# Shaping a minibinder against ScpB

The target is ScpB, a subunit of the SMC-Scp complex, from the Parcubacteria group. The sequence used here may cover just one domain.

Target sequence: MNLEQKIEALLFYKNEPIEIKKLSKILNTDEKEIKEALIKLNNSLENRGLCLVMTEKEAGLATAPAMSNLIEQIAKDEMSKEIGKAGLETLAIILYNGPISRREIDYIRGVNSTFILRNLSVRGLVEKEPDPKDQRIFQYKGSLSLLAHLGLKKVEELPEYEILANKISEITKEEINEETD

Starting design, a minibinder of 64 residues: QRFFDSPRRFKAEILYAIIERAKERGFDDLYEEFLDVFVRRFPDLFGMSEEELKRRVEEELRRQ

A model of the two together, with the target as the first chain:
Amino acid sequence: MNLEQKIEALLFYKNEPIEIKKLSKILNTDEKEIKEALIKLNNSLENRGLCLVMTEKEAGLATAPAMSNLIEQIAKDEMSKEIGKAGLETLAIILYNGPISRREIDYIRGVNSTFILRNLSVRGLVEKEPDPKDQRIFQYKGSLSLLAHLGLKKVEELPEYEILANKISEITKEEINEETD
Amino acid sequence: QRFFDSPRRFKAEILYAIIERAKERGFDDLYEEFLDVFVRRFPDLFGMSEEELKRRVEEELRRQ
């Protein structure tokens, strides 16, 4: 295998930029020859689905610019699926009845919501705050970013907000009453 | 950016998810109320009439 083929394989294996100094060390070849081989590799990738990305210090493989629209569409589709059913149902509960506690969310969902709430919080879709009535209890509400994604200035703009929020509230109040039984 | 196709479609997806959960949990009143709103507000997203959309959702969730 020639030098540019070895470099191509290393860039593909690493799947992230590699310092030219590091390539020089790995391949026991001076940096000038590495840079020359990178130029040859770049030329050989012309009009292909991959391209070479270089700075003064690093080189890596990336998808070709001509693929940008397709890649953007795939990434958008994957983000939508990544939220999933558990995330969407949890968001619905929070939007219609927030601020709301994890215990109340768990009751409606019938499963523990700790993981999904952390996931939604990391994504910036929900916010955690202390309950003003008992600061030992945390409540969740939709973030401004979530409202923006929904095209809302406020949660009350959701479809049939009052009716559906009351319906969810009735479910959690039934739990409280059953507790006294 | 990592956004849904449209805010309207995102709202529909949120409503459908809680409809499905309410059905699984046996919360009949919650299920019926959310389903009624869903099929009335979003039939155009599915290219169906309100009645056709309702029947499709009921069939889909009955198969479980």

The binder rests on ScpB through its first two helices. On helix 1, F10, A17 and I18 meet a largely nonpolar surface that includes target L88, A92 and L150, while E20 and R21 form salt bridges with target K85 and E89. On helix 2, L30, F34 and V37 lie around target L164 and I168.

All structures and binding outcomes described here come from computational prediction, and none has been measured. Each new design is made from the best so far, called the working design, and compared with it. Mutations are always in the binder.

## 1. E20R and F27M

E20 on helix 1 pairs with target K85, and F27 in the following loop rests on target I108 and I171. After both mutations, predicted binding deteriorates sharply, and the starting design is kept.

The model finds no reliable placement for this binder. Arginine may repel target K85, and flexible methionine may replace a flat ring poorly, but the two effects cannot be separated.

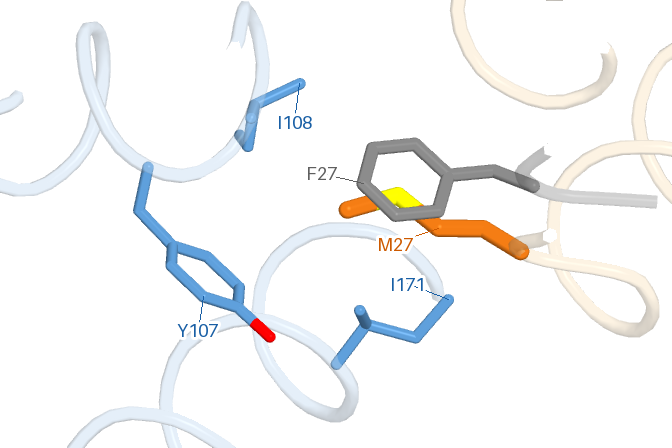
F27M beside target Y107, I108 and I171, with the old side chain gray, the new one orange and target residues blue. In every panel, a dashed line is a polar contact in that particular model; the discussion ignores those that don't recur across predictions.

## 2. R2N and F27Y

R2, near the N terminus, has no lasting contact with ScpB, while F27 touches target I108 and I171. Under these mutations, modelled binding is improved, and this becomes the working design.

N2 remains free. Y27 keeps the ring's packing and adds hydrogen bonds to the backbone of target Y107 and I108. Elsewhere, binder I18 gains target I93, while binder L15 loses target Y96 and P159. The new hydroxyl could contribute, although this pair does not establish that it matters.

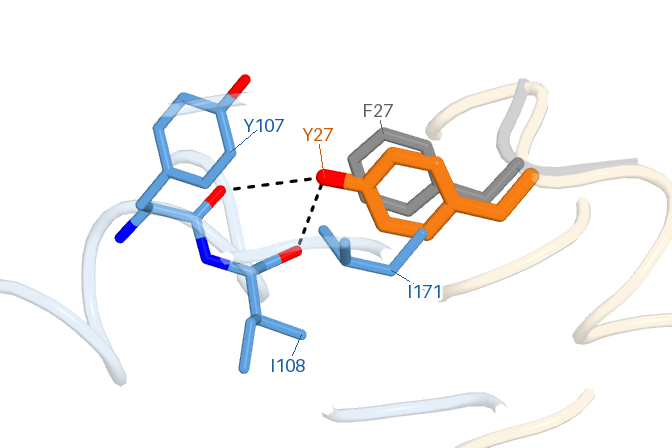
F27Y with target Y107, I108 and I171.

## 3. R21P and F34Y

R21 on helix 1 forms a salt bridge with target E89 and a hydrogen bond to the backbone of target R109. F34 on helix 2 sits among target Y96, L164 and I168. Given both mutations, predicted binding drops steeply, and neither is kept.

No dependable complex emerges. Proline cannot make arginine's polar contacts and tends to break helices, while tyrosine may push a hydroxyl into nonpolar surroundings. Either could be responsible.

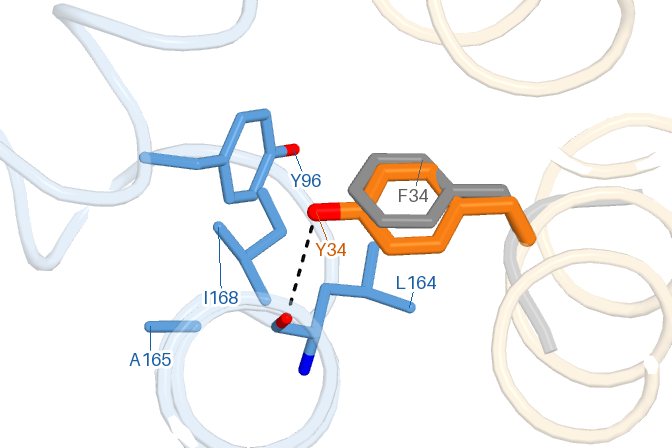
F34Y among target Y96, L164, A165 and I168.

## 4. F4Y and D5N

Both positions lie early in helix 1. In the working design, F4 leans on target H149 and D5 has no regular partner. The prediction marks this as probably a better binder, and both mutations are carried forward.

Neither Y4 nor N5 holds a contact with the target, and the binder settles into a different position. The local contacts do not explain the gain.

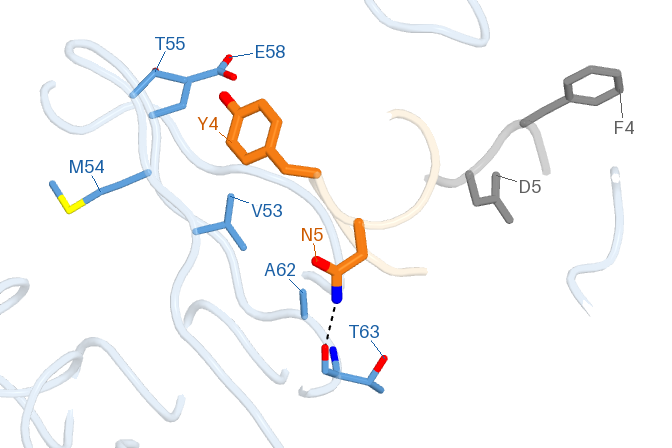
F4Y and D5N, with the old binder laid onto the new pose and target V53, M54, T55, E58, A62 and T63 drawn.

## 5. Y4W and F10W

Y4 has no stable contact, whereas F10 on helix 1 is surrounded by target M79, I83, L88, L91, L146, H149 and L150. This mutant shows diminished binding in the model and is set aside.

W4 only grazes target D77. The binder shifts, and W10 gains target S80 but loses M79, L88 and H149. The larger indole plausibly fits this pocket less well than a phenyl ring, though W4 may share the blame.

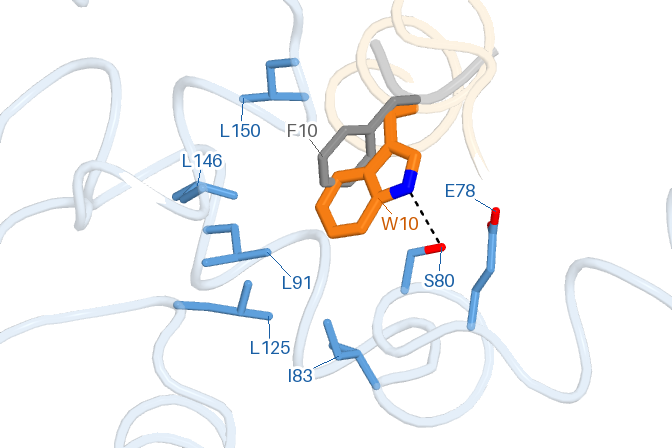
F10W with nearby target residues, including S80, I83, L91, L146 and L150.

## 6. Q1R and I14E

The terminal Q1 has no settled partner, and I14 on helix 1 lies against target A92 and L150. After these mutations, computed binding deteriorates greatly, so the working design stands.

The binder can no longer be placed with confidence. The likelier cause is E14, since burying a carboxylate against nonpolar groups strips away its water without supplying an opposite charge.

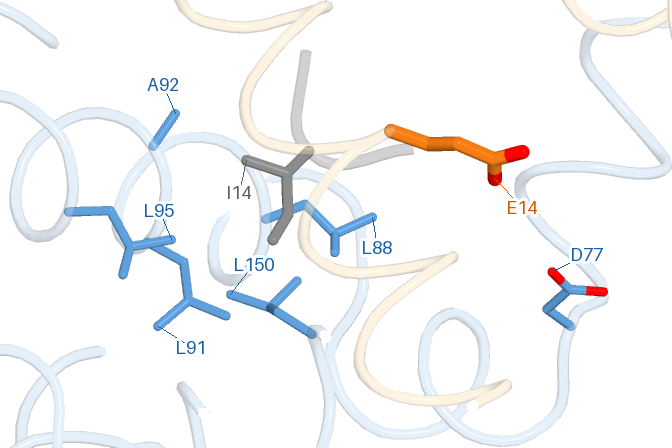
I14E laid onto the earlier design's pose, near target L88, L91, A92, L95 and L150.

## 7. K11L and I18M

On helix 1, K11 contacts target L150, and I18 contacts target A92 and I93. Under this pair, predicted binding is improved, and both mutations enter the working design.

L11 reaches target P159 as well as L150, while M18 keeps the same partners. The binder repositions: its F10 gains target D77 and S80, its E13 gains target I71, and its I14 loses target L150. Leucine probably suits the nonpolar patch better than lysine, and methionine may ease the fit, but neither is tested alone.

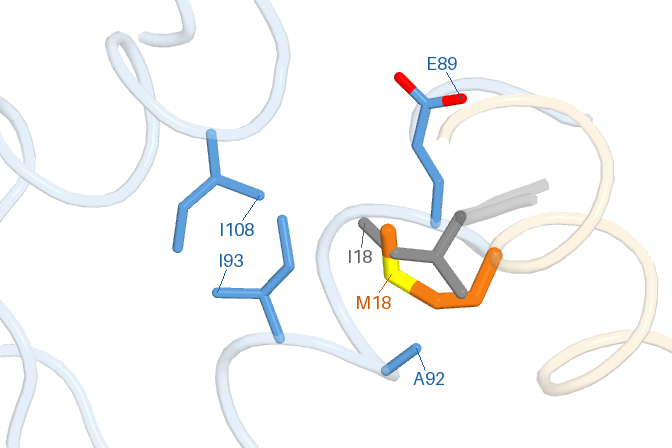
I18M with target E89, A92, I93 and I108.

## 8. E24A and R40H

E24 on helix 1 forms a salt bridge with target K85, as R40 on helix 2 does with target E160. Given these mutations, expected binding stays about level, and the working design is unchanged.

Both bridges disappear, while binder R25 gains contact with target R109. Such bridges may add little because water competes for the charges, and because binder E20 and R41 pair with the same target residues.

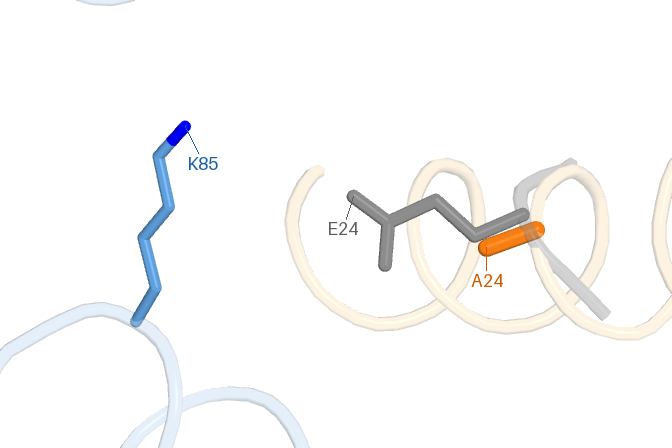
E24A beside target K85.

## 9. E20L and E60H

E20 pairs with target K85. E60 on helix 3 now lies against target N69 and L70, hydrogen bonding to the backbone of the latter. The model rates this as probably a worse binder, and it is not adopted.

L20 still touches target K85 but cannot form a salt bridge, and H60 merely brushes target M67 and S68. Binder F10 also loses target D77 and S80. A looser hold by helix 3 is a plausible cause, possibly compounded by the missing charge at position 20.

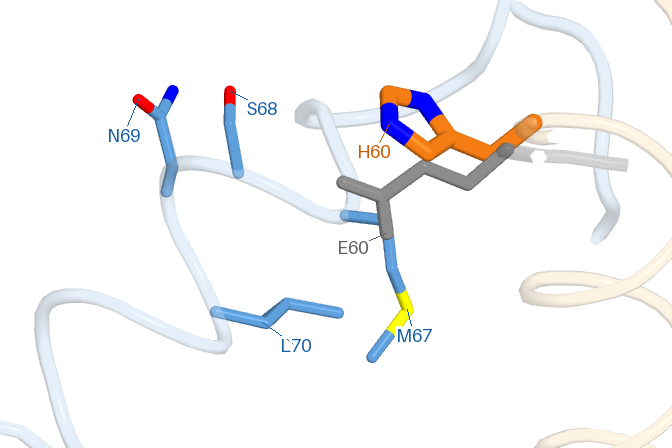
E60H near target M67, S68, N69 and L70.

## 10. F10Y and L53N

F10 fills the pocket that includes target M79, I83 and L88, and L53 on helix 3 rests on target L70. In this mutant, predicted binding is greatly diminished, and both mutations are discarded.

The binder moves, Y10 retains only target H149 and L150, and N53 loses contact. Binder E13 and Y16 also leave target I71. Both mutations bring polar groups to hydrophobic sites, which probably makes burial costly.

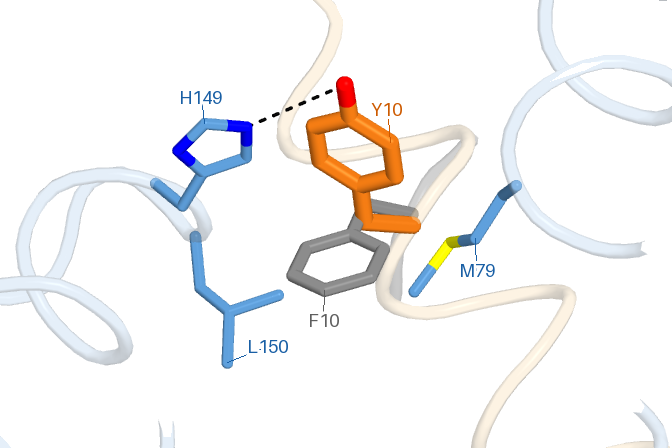
F10Y, with the old binder laid onto the new pose, beside target M79, H149 and L150.

## 11. R40H and R63E

R40 pairs with target E160, while R63 at the end of helix 3 has no persistent contact. After these mutations, modelled binding remains comparable, and the working design stays.

Neither new side chain engages ScpB, and the salt bridge from binder E20 to target K85 also lapses. As in design 8, the bridge at position 40 appears dispensable.

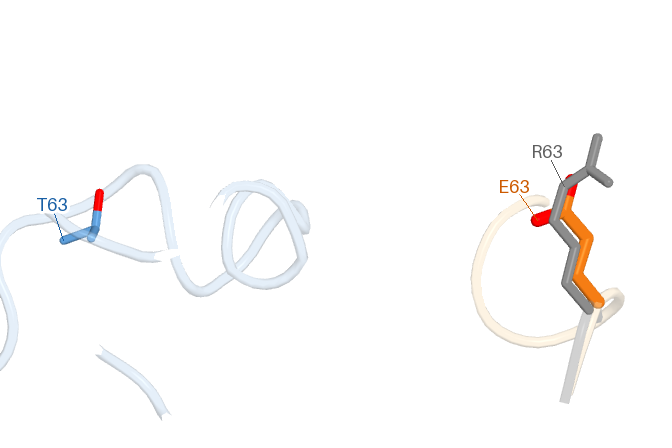
R63E in the binder, shown with target T63.

## 12. R25A and E60L

R25 at the end of helix 1 touches target G110, and E60 holds target N69 and L70. Under these mutations, predicted binding is impaired, so neither is retained.

A25 loses its contact, and L60 only skims target S68. Binder F10 again lets go of target D77 and S80. Leucine's side chain cannot hydrogen bond, and the resemblance to design 9 suggests that E60 helps seat the binder, although a second mutation is present each time.

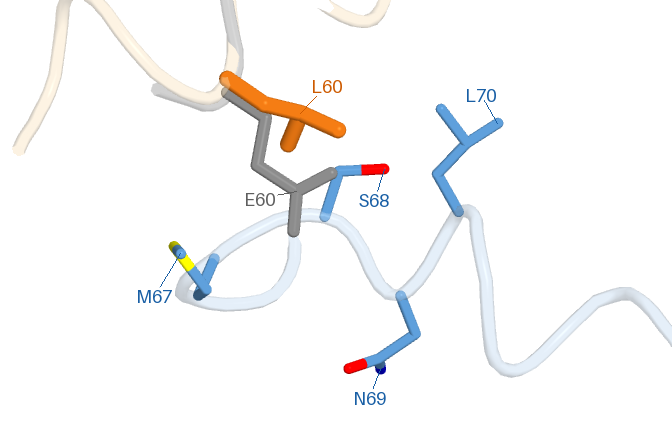
E60L near target M67, S68, N69 and L70.

## 13. I14G and A17M

In the middle of helix 1, I14 nestles against target L91, A92 and L95, and A17 against target L88 and E89. Given both mutations, computed binding drops heavily, and the design is set aside.

There is no trustworthy bound structure to inspect. Glycine probably leaves a cavity and destabilizes the helix, while methionine may crowd a space that fits alanine.

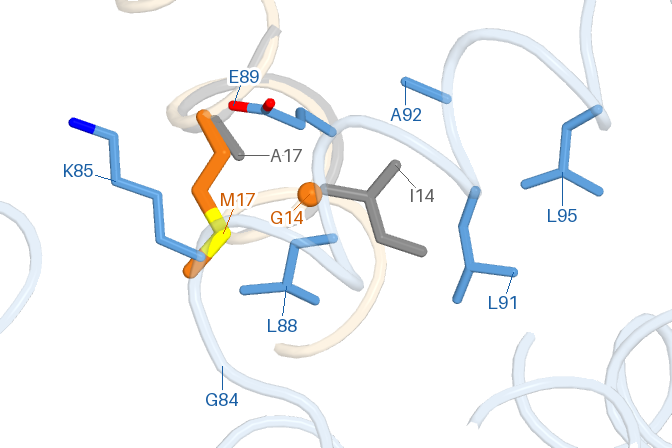
I14G and A17M laid onto the earlier design's pose, near target L88, E89, L91, A92 and L95.

## 14. I14V and V37I

I14 contacts target L91, A92 and L95, and V37 on helix 2 contacts target E160 and L164. By prediction, this is probably a much worse binder, and the working design is kept.

I37 has the same partners as before, but V14 reaches only target A92. The binder shifts, and its E13 and Y16 lose target I71. Valine is just one carbon smaller than isoleucine, yet that reach may be needed here. An effect of the bulkier I37 cannot be excluded.

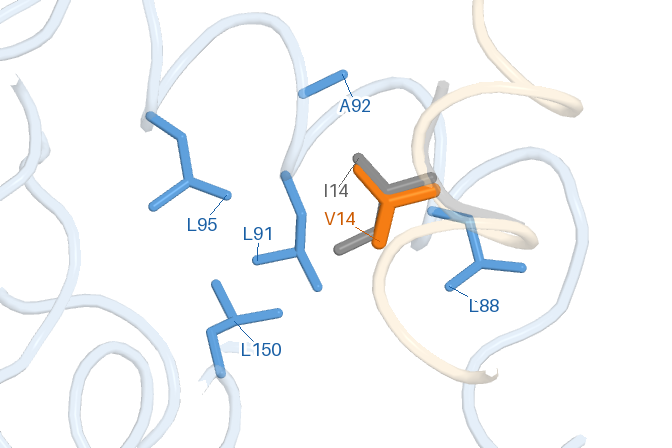
I14V with target L88, L91, A92, L95 and L150.

## 15. Y27F and R41E

Y27 hydrogen bonds to the backbone of target Y107 and I108. R41 on helix 2 touches target P159 and pairs with target E160. For this mutant, predicted binding is roughly preserved, and the mutations are not carried forward.

F27 still rests on target I108 and I171, and E41 on target P159, but the hydrogen bonds and salt bridge are gone. Binder R25 gains a hydrogen bond to the backbone of target I108, which may compensate. The hydroxyl introduced in design 2 therefore seems optional.

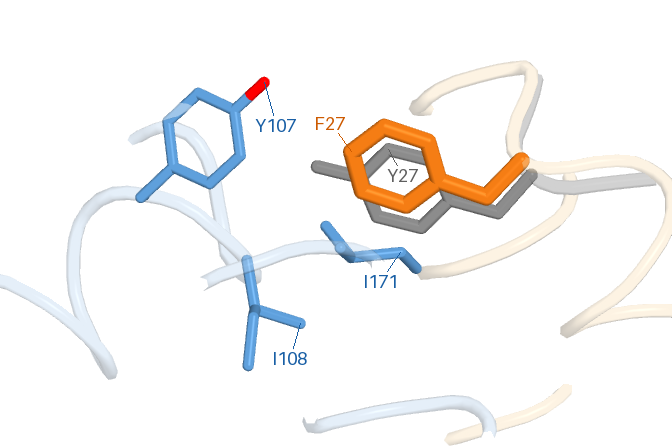
Y27F with target Y107, I108 and I171.

## What ScpB wants from a binder

The best overall is design 7, which carries R2N, F4Y, D5N, K11L, I18M and F27Y. It is predicted to bind far better than the starting design, and its interface is modelled with confidence.

Final sequence: QNFYNSPRRFLAEILYAMIERAKERGYDDLYEEFLDVFVRRFPDLFGMSEEELKRRVEEELRRQ

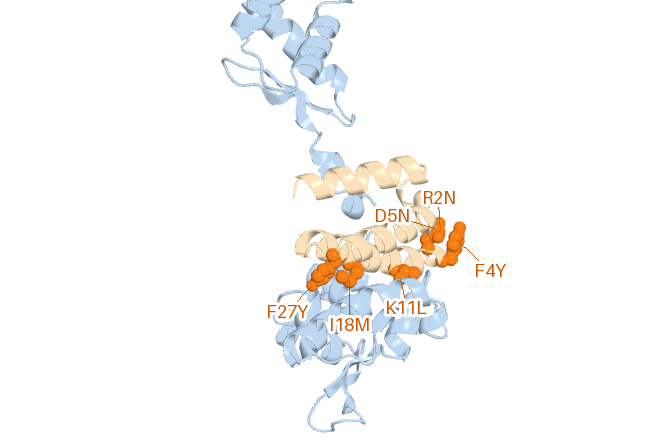
The final complex, with the target pale blue, the binder pale orange and side chains that differ from the start as orange spheres.

Because the mutations come in pairs, preferences at single positions are inferences. The predictions chiefly favor a hydrophobic face on binder helix 1: phenylalanine at 10, isoleucine at 14 and a small residue at 17, flanked by leucine at 11 and methionine at 18. They also favor keeping binder R21 opposite target E89, an aromatic ring at 27 and phenylalanine at 34. On helix 3, leucine at 53 and a hydrogen-bonding glutamate at 60 appear to suit the surface around target L70.

The salt bridges from binder positions 24, 40 and 41 look replaceable. The predictions argue against a larger or more polar ring at 10, a shorter or charged side chain at 14, proline within helix 1 and, more tentatively, a positive charge facing target K85.